Changing a minibinder against an archaeal JAB1/MPN/MOV34 domain protein

The target was a JAB1/MPN/MOV34 metalloenzyme domain-containing protein from unclassified Candidatus Bathyarchaeota.

Target sequence: MILRITREQNRLLLKETRKRWPEEACGLLFGDVSGKEAVVKKVVMVRNVLESPTNFQVDPEEFLKELSKAEKEGMQFIGFFHSHPAAPQPSPTDVRYMRLWPGDIWLVISSVDYSMKAYRIVDDELAGLHVEITDE

Starting binder sequence: QKELSAEEIAELIEKVAEVIEKLEKLLKEMEEDDDGEDGEEKEARRFELAMRQVLQVVLHFMDSNQ

Computed backbone of the complex, before any changes:
């Protein structure tokens, strides 16, 4: 599976990562999902209610409001974005949280070097995804 | 290996109850706005997603008390 984001979306994600430092930035990804690709059409930056540099939690109320808006626009929930204060890899603790969201995509951006990786849990195992940045 | 004190458990229950109440209100509002044929299916999925958020709140609370 491939996660596709636009160059503009990539710029916005990096800007949010810088803006929220030293806290973990987080956000919601909506768009179209098929068996081969997830195409992000909307990125919603949300507050990290933990205000932590090493953990994040999306406000549940904000999540439902944004989900409702996206569904009315014909989009699906793809997964989460969050920043990480080291390499763009989930920690063992992050993986425990990710297991609550099987099949959903987690886009992780390093707040150190701004590289990014995408992951999901498949059959209780961590799997990497290719991220493609498009010109649109 | 630490276990939560009675005070910590009471704090967790109160926090979770507050979050559930807010989410229940929102889920009801979304249901009232949904006139589509598959409204029951959307409601079930929204409820599942909301409960996963609640579980994450619980897990974070337990981690911060270790």

All structures and binding effects described here were predicted, not measured.

The first step was the binder mutation R52E, and its predicted effect was negative. The arginine, on the binder's second helix, had rested against the target's W101 and P102. With glutamate, the binder could not be placed reliably, so we had no new contacts to examine. An acid may have been unwelcome near the target's D104.

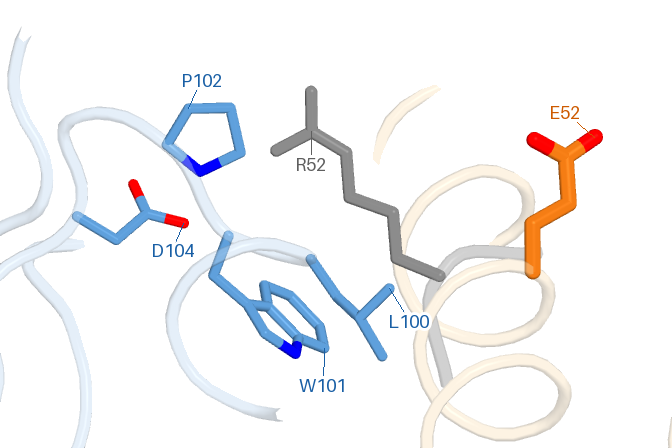
R52E laid onto the earlier pose, with the old side chain gray, the new one orange, and target L100, W101, P102 and D104 blue. Only one of the repeated predictions is pictured each time, with dashes for its possible hydrogen bonds; the text counts only contacts that most of the models share.

Next came Q56K and L59Y together, also with a negative predicted effect. The glutamine had hydrogen-bonded to target Q57 and W101, and both original side chains had touched target Y97 and L100. The variant's position was uncertain, and we could not separate the added charge from the added bulk.

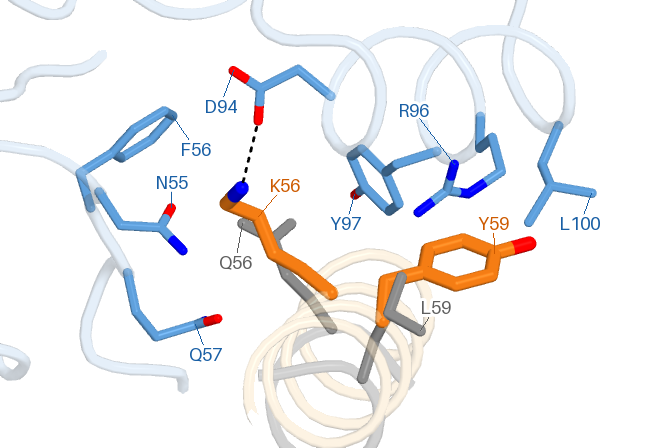
Q56K and L59Y with target Q57, R96, Y97 and L100.

For A50E, the predicted effect was negative. The alanine had sat against the target's L64, and no trustworthy arrangement emerged with glutamate. A longer, charged side chain probably fitted poorly against that nonpolar surface.

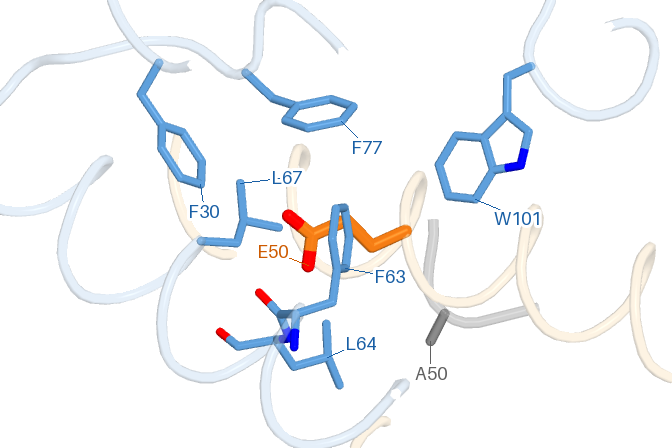
A50E laid onto the earlier pose, beside target F63, L64 and L67.

The mutation Q53E likewise had a negative predicted effect. Glutamine had lain against target P60, F63 and W101, whereas the variant had no dependable binding geometry. Glutamate has nearly the same shape, so the likely cost was taking a charge out of water and putting it among those rings.

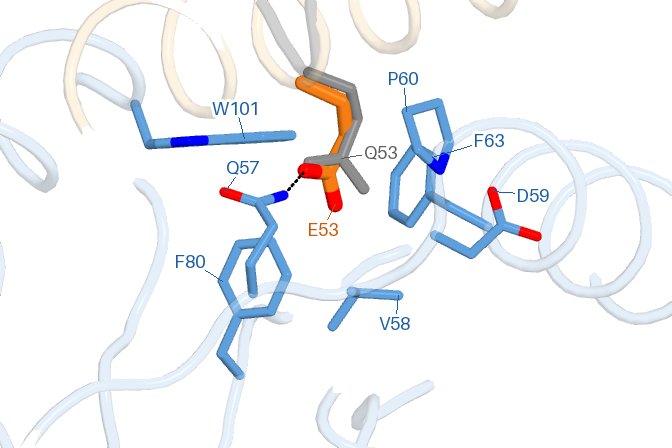
Q53E with target P60, F63 and W101.

Back at binder position 52, R52L gave a negative predicted effect. Leucine might have seemed a natural partner for the arginine's neighbors, target W101 and P102, yet the modelled complex was unreliable. Hydrophobic character alone was apparently not enough here.

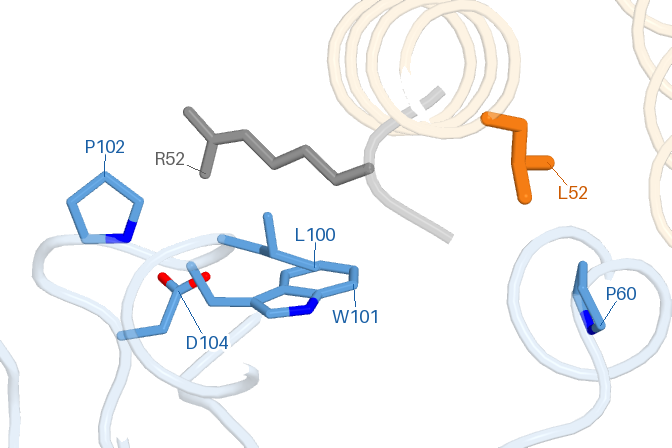
R52L laid onto the earlier pose, near target W101, P102 and D104.

With R45I, the predicted effect was negative, leaving the starting sequence as the working design. The arginine had formed a salt bridge with target E71, which isoleucine could not make. That loss was a plausible cause, although the variant's placement was too uncertain to inspect.

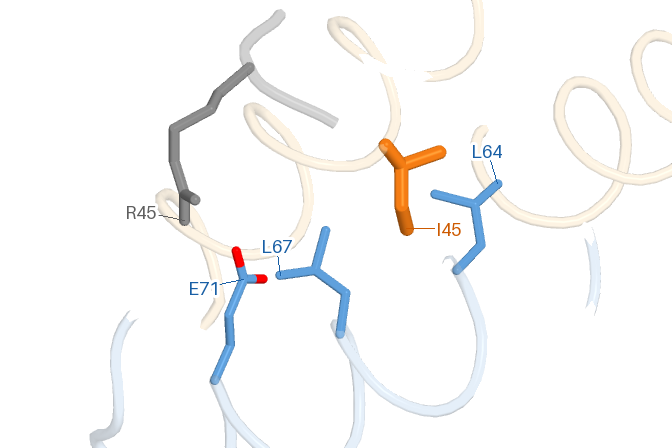
R45I laid onto the earlier pose, with target L64, L67 and E71.

The next step, Q53M, had a strongly positive predicted effect and entered the working design. Methionine touched the same target residues as glutamine had: P60, F63 and W101. Elsewhere, binder M30 reached target L67, binder R46 settled against target E71, and binder R45 switched its salt bridge from target E71 to D104. Notice the order at position 53: the acid fared worst, the neutral amide better, and the nonpolar side chain best. That suggested a hydrophobic patch where polar groups were costly to bury.

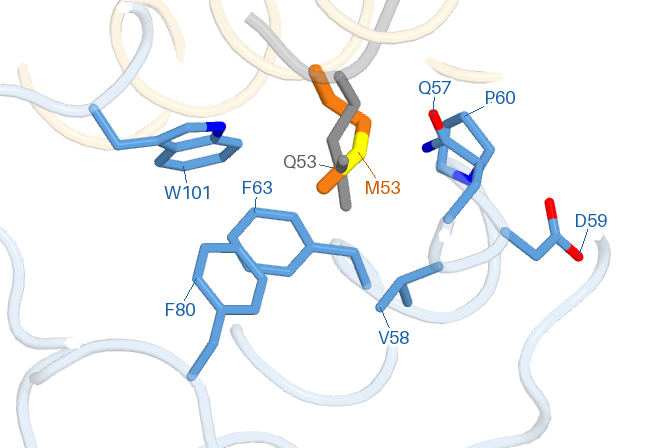
Q53M with target P60, F63 and W101.

On the binder's first helix, L23Y produced a strongly negative predicted effect. The leucine had nestled against target P60 and L64, and the tyrosine variant found no convincing position. Its large, rigid ring may have been too much for the space.

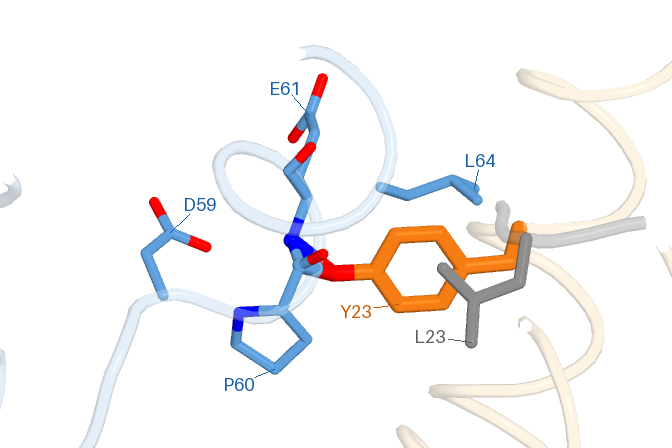
L23Y beside target P60, E61 and L64.

The predicted effect of D63E was negative. Aspartate had made a salt bridge with target R96 and a hydrogen bond with target Y97. Glutamate kept only the salt bridge, and binder A50 also lost touch with target L64. Since the charge was unchanged, the extra length was the likely problem.

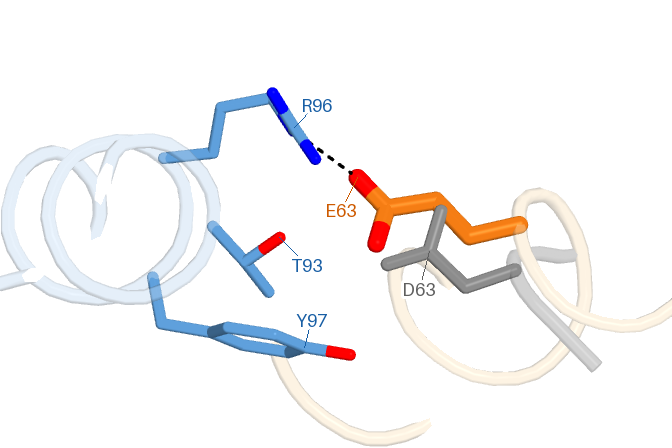
D63E with target T93, R96 and Y97.

Then came H60N, whose predicted effect was positive, and it was carried forward. Like histidine, asparagine lay against target L50 and Y97 and hydrogen-bonded to Y97 and the target's F56 backbone. It also turned a packing contact with target Q57 into a hydrogen bond. Nearby, binder Q56 gained a hydrogen bond to the target's F56 backbone, and the backbone of binder V57 bonded to target Q57, although binder D63 lost its bond to target Y97. The smaller amide perhaps let this polar network fit together better.

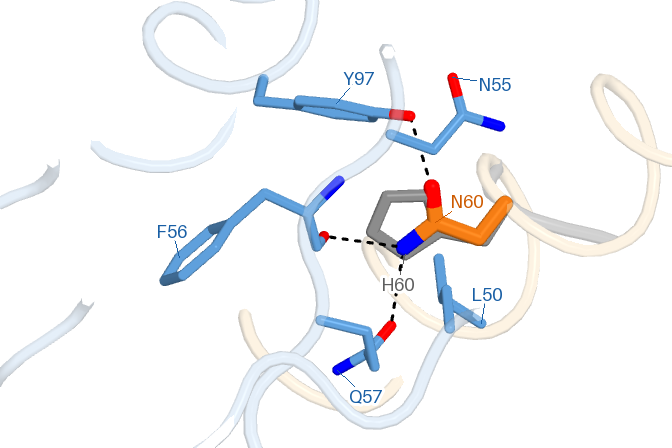
H60N among target L50, N55, F56, Q57 and Y97.

In this new working design, R45L had a negative predicted effect. The arginine's salt bridge to target D104 disappeared, and leucine found no lasting partner. Some packing appeared elsewhere, including binder M53 against target F80, but the hydrogen bonds from binder Q56 and N60 to the target's F56 backbone were lost, as was that from binder V57 to target Q57. Together with R45I, this suggested that the position benefited from a positive charge within reach of the target's acids.

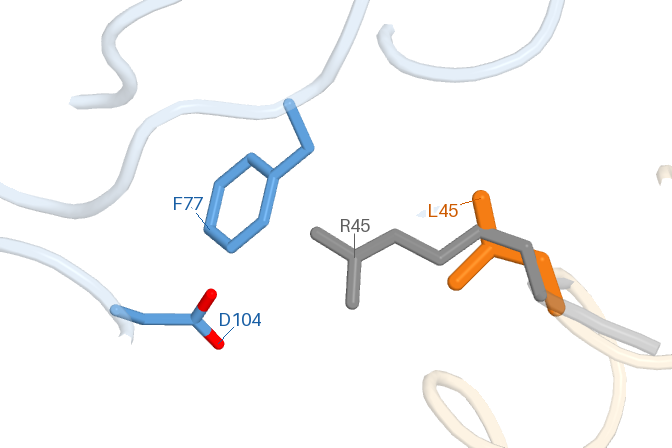
R45L with target F77 and D104.

L27A and R46K arrived as a pair, and the predicted effect was strongly negative. The leucine had touched target L64, while the arginine had lain along target L67 and E71 and formed a salt bridge with the latter. No reliable complex was obtained. Alanine may have left a gap, or lysine may have been a poor substitute for arginine's broad, flat end, but this step could not tell us which.

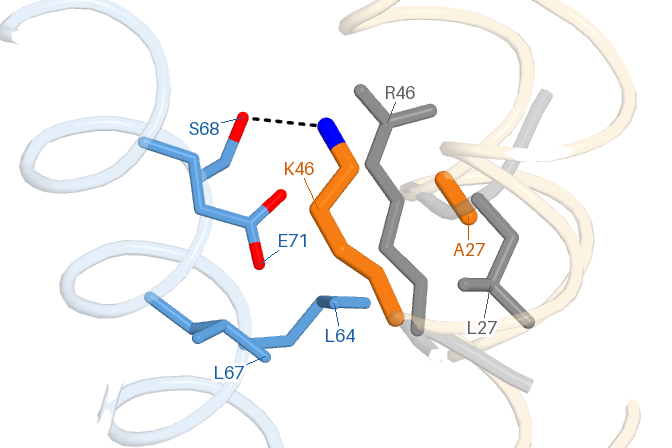
L27A and R46K with target L64, L67, S68 and E71.

For L49Y, the predicted effect came out negative. Tyrosine met the same target residues as leucine: F63, L67, F77 and W101. Although a few contacts formed elsewhere, binder R45 lost its salt bridge to target D104, binder R46 its packing against target E71, and binder R52 its contact with target P102. The larger ring may have displaced its neighbors.

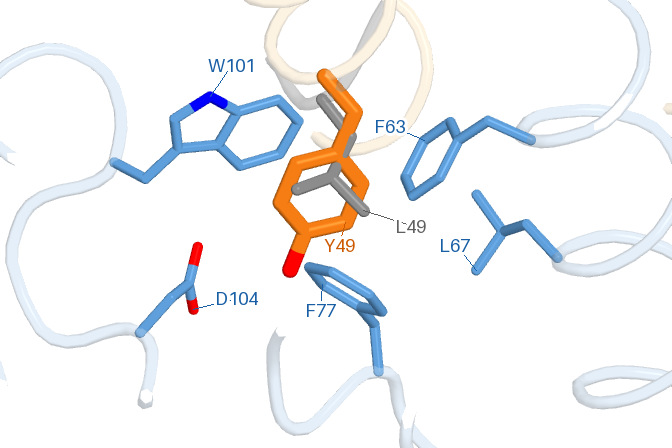
L49Y among target F63, L67, F77 and W101.

The following step combined K42R and R52S. Its predicted effect was positive, and both joined the working design. At binder position 42, lysine had made no consistent contact, and arginine only grazed target E71. Binder R52 had by then been touching target L100, W101 and P102, with a hydrogen bond to the P102 backbone and a salt bridge to target D104. Serine kept the W101 contact and hydrogen-bonded to the L100 backbone instead. Binder N60 and D63 both gained hydrogen bonds to target N55, while binder Q56 lost contact with target L100. A small polar residue may have suited position 52 in a way that glutamate and leucine had not, but those were tried in an earlier design, and neither mutation here was tested alone.

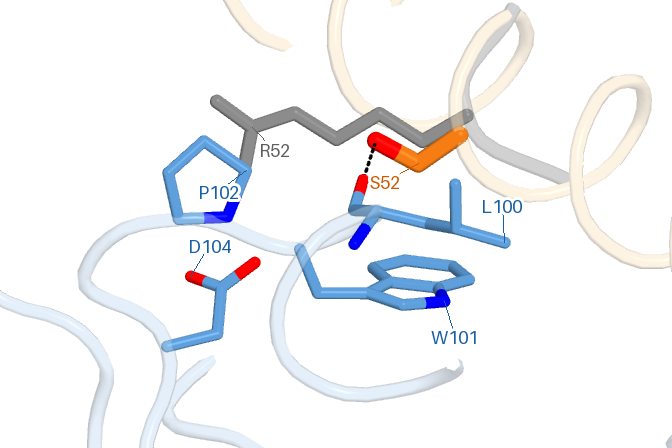
R52S with target L100, W101, P102 and D104.

L49Y was then tried in the updated design, and its predicted effect was again negative. Tyrosine retained leucine's partners, and binder S52 and M53 gained some packing. But binder R45 and R46 suffered the same losses as before, and binder Q56 lost its bond to the target's F56 backbone. The repetition supported the idea that tyrosine disturbed its surroundings.

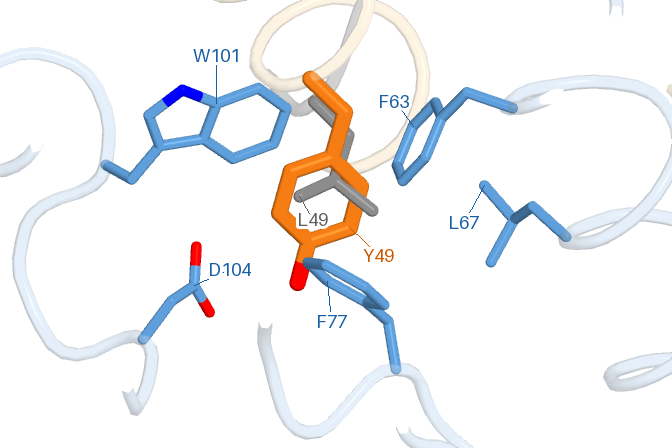
L49Y with target F63, L67, F77, W101 and D104.

A strongly negative predicted effect followed from L27F. Both leucine and phenylalanine touched target L64, so the contacts did not explain the result. Since the pair containing L27A had also fared badly, leucine's particular size and shape may have mattered.

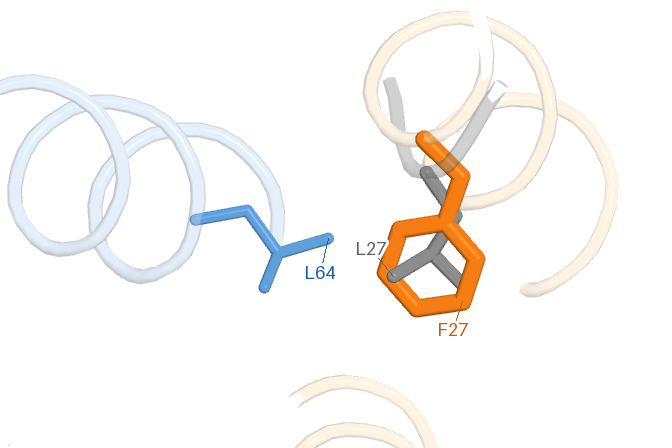
L27F beside target L64.

With Q56M, the predicted effect was roughly neutral, and the working design kept its glutamine. That glutamine touched target Y97 and hydrogen-bonded to target W101 and the target's F56 backbone. Methionine instead packed against target F56, Q57, Y97 and W101. The added packing seemed to make up for the missing hydrogen bonds.

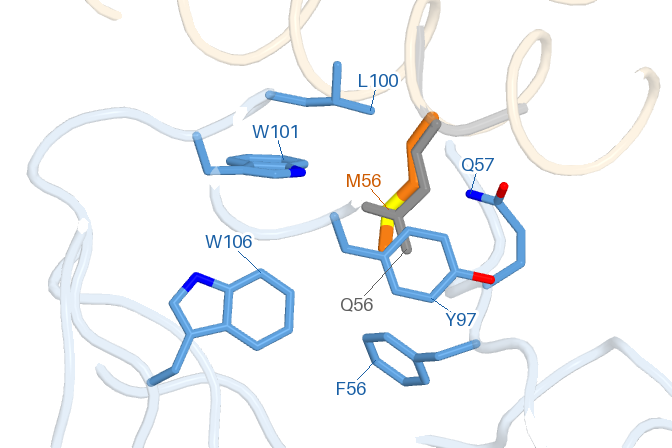
Q56M among target F56, Q57, Y97 and W101.

M30I and L49K together had a negative predicted effect and were not kept. Methionine had touched target L67 and S68, whereas isoleucine reached only S68. Lysine kept leucine's partners and added a salt bridge to target D104, but binder R45 lost its own bridge to that residue. Despite gains elsewhere, binder Q56 and V57 also lost hydrogen bonds. Either the shorter reach at position 30 or a charge amid nonpolar groups at position 49 could have been responsible.

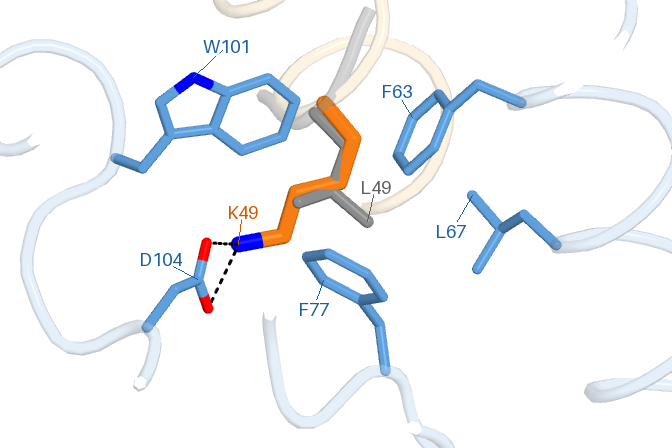
L49K with target F63, L67, F77, W101 and D104.

The best design overall therefore carried K42R, R52S, Q53M and H60N. It was predicted to be far better than the start, and its interface was modelled with confidence.

Final binder sequence: QKELSAEEIAELIEKVAEVIEKLEKLLKEMEEDDDGEDGEEREARRFELAMSMVLQVVLNFMDSNQ

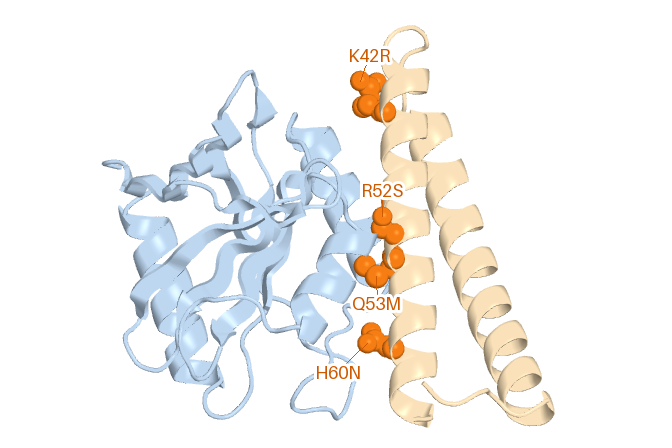
The whole final complex, with the target pale blue, the binder pale orange, and side chains that differ from the start as orange spheres.

So what did this target want from a binder? The predictions favored a nonpolar core, with binder M53 against target P60, F63 and W101, and binder L49 against target F63, L67, F77 and W101. On the first helix, they favored leucines at binder positions 23 and 27, both covering target L64.

Around that core, they favored arginines at binder positions 45 and 46, facing target D104 and E71, though position 46 was never changed alone. Short polar side chains did well farther along: binder N60 among target N55, F56, Q57 and Y97, and binder D63 beside target R96. Serine at binder position 52 was favored in combination with R42, while position 56 accepted either glutamine or methionine.

The predictions argued against aromatic rings at binder positions 23, 27 and 49, glutamate at 50, 52, 53 and 63, branched nonpolar residues at 45, and leucine at 52. The clearest predicted gain came from giving the target's hydrophobic patch a flexible nonpolar side chain of about the size already there.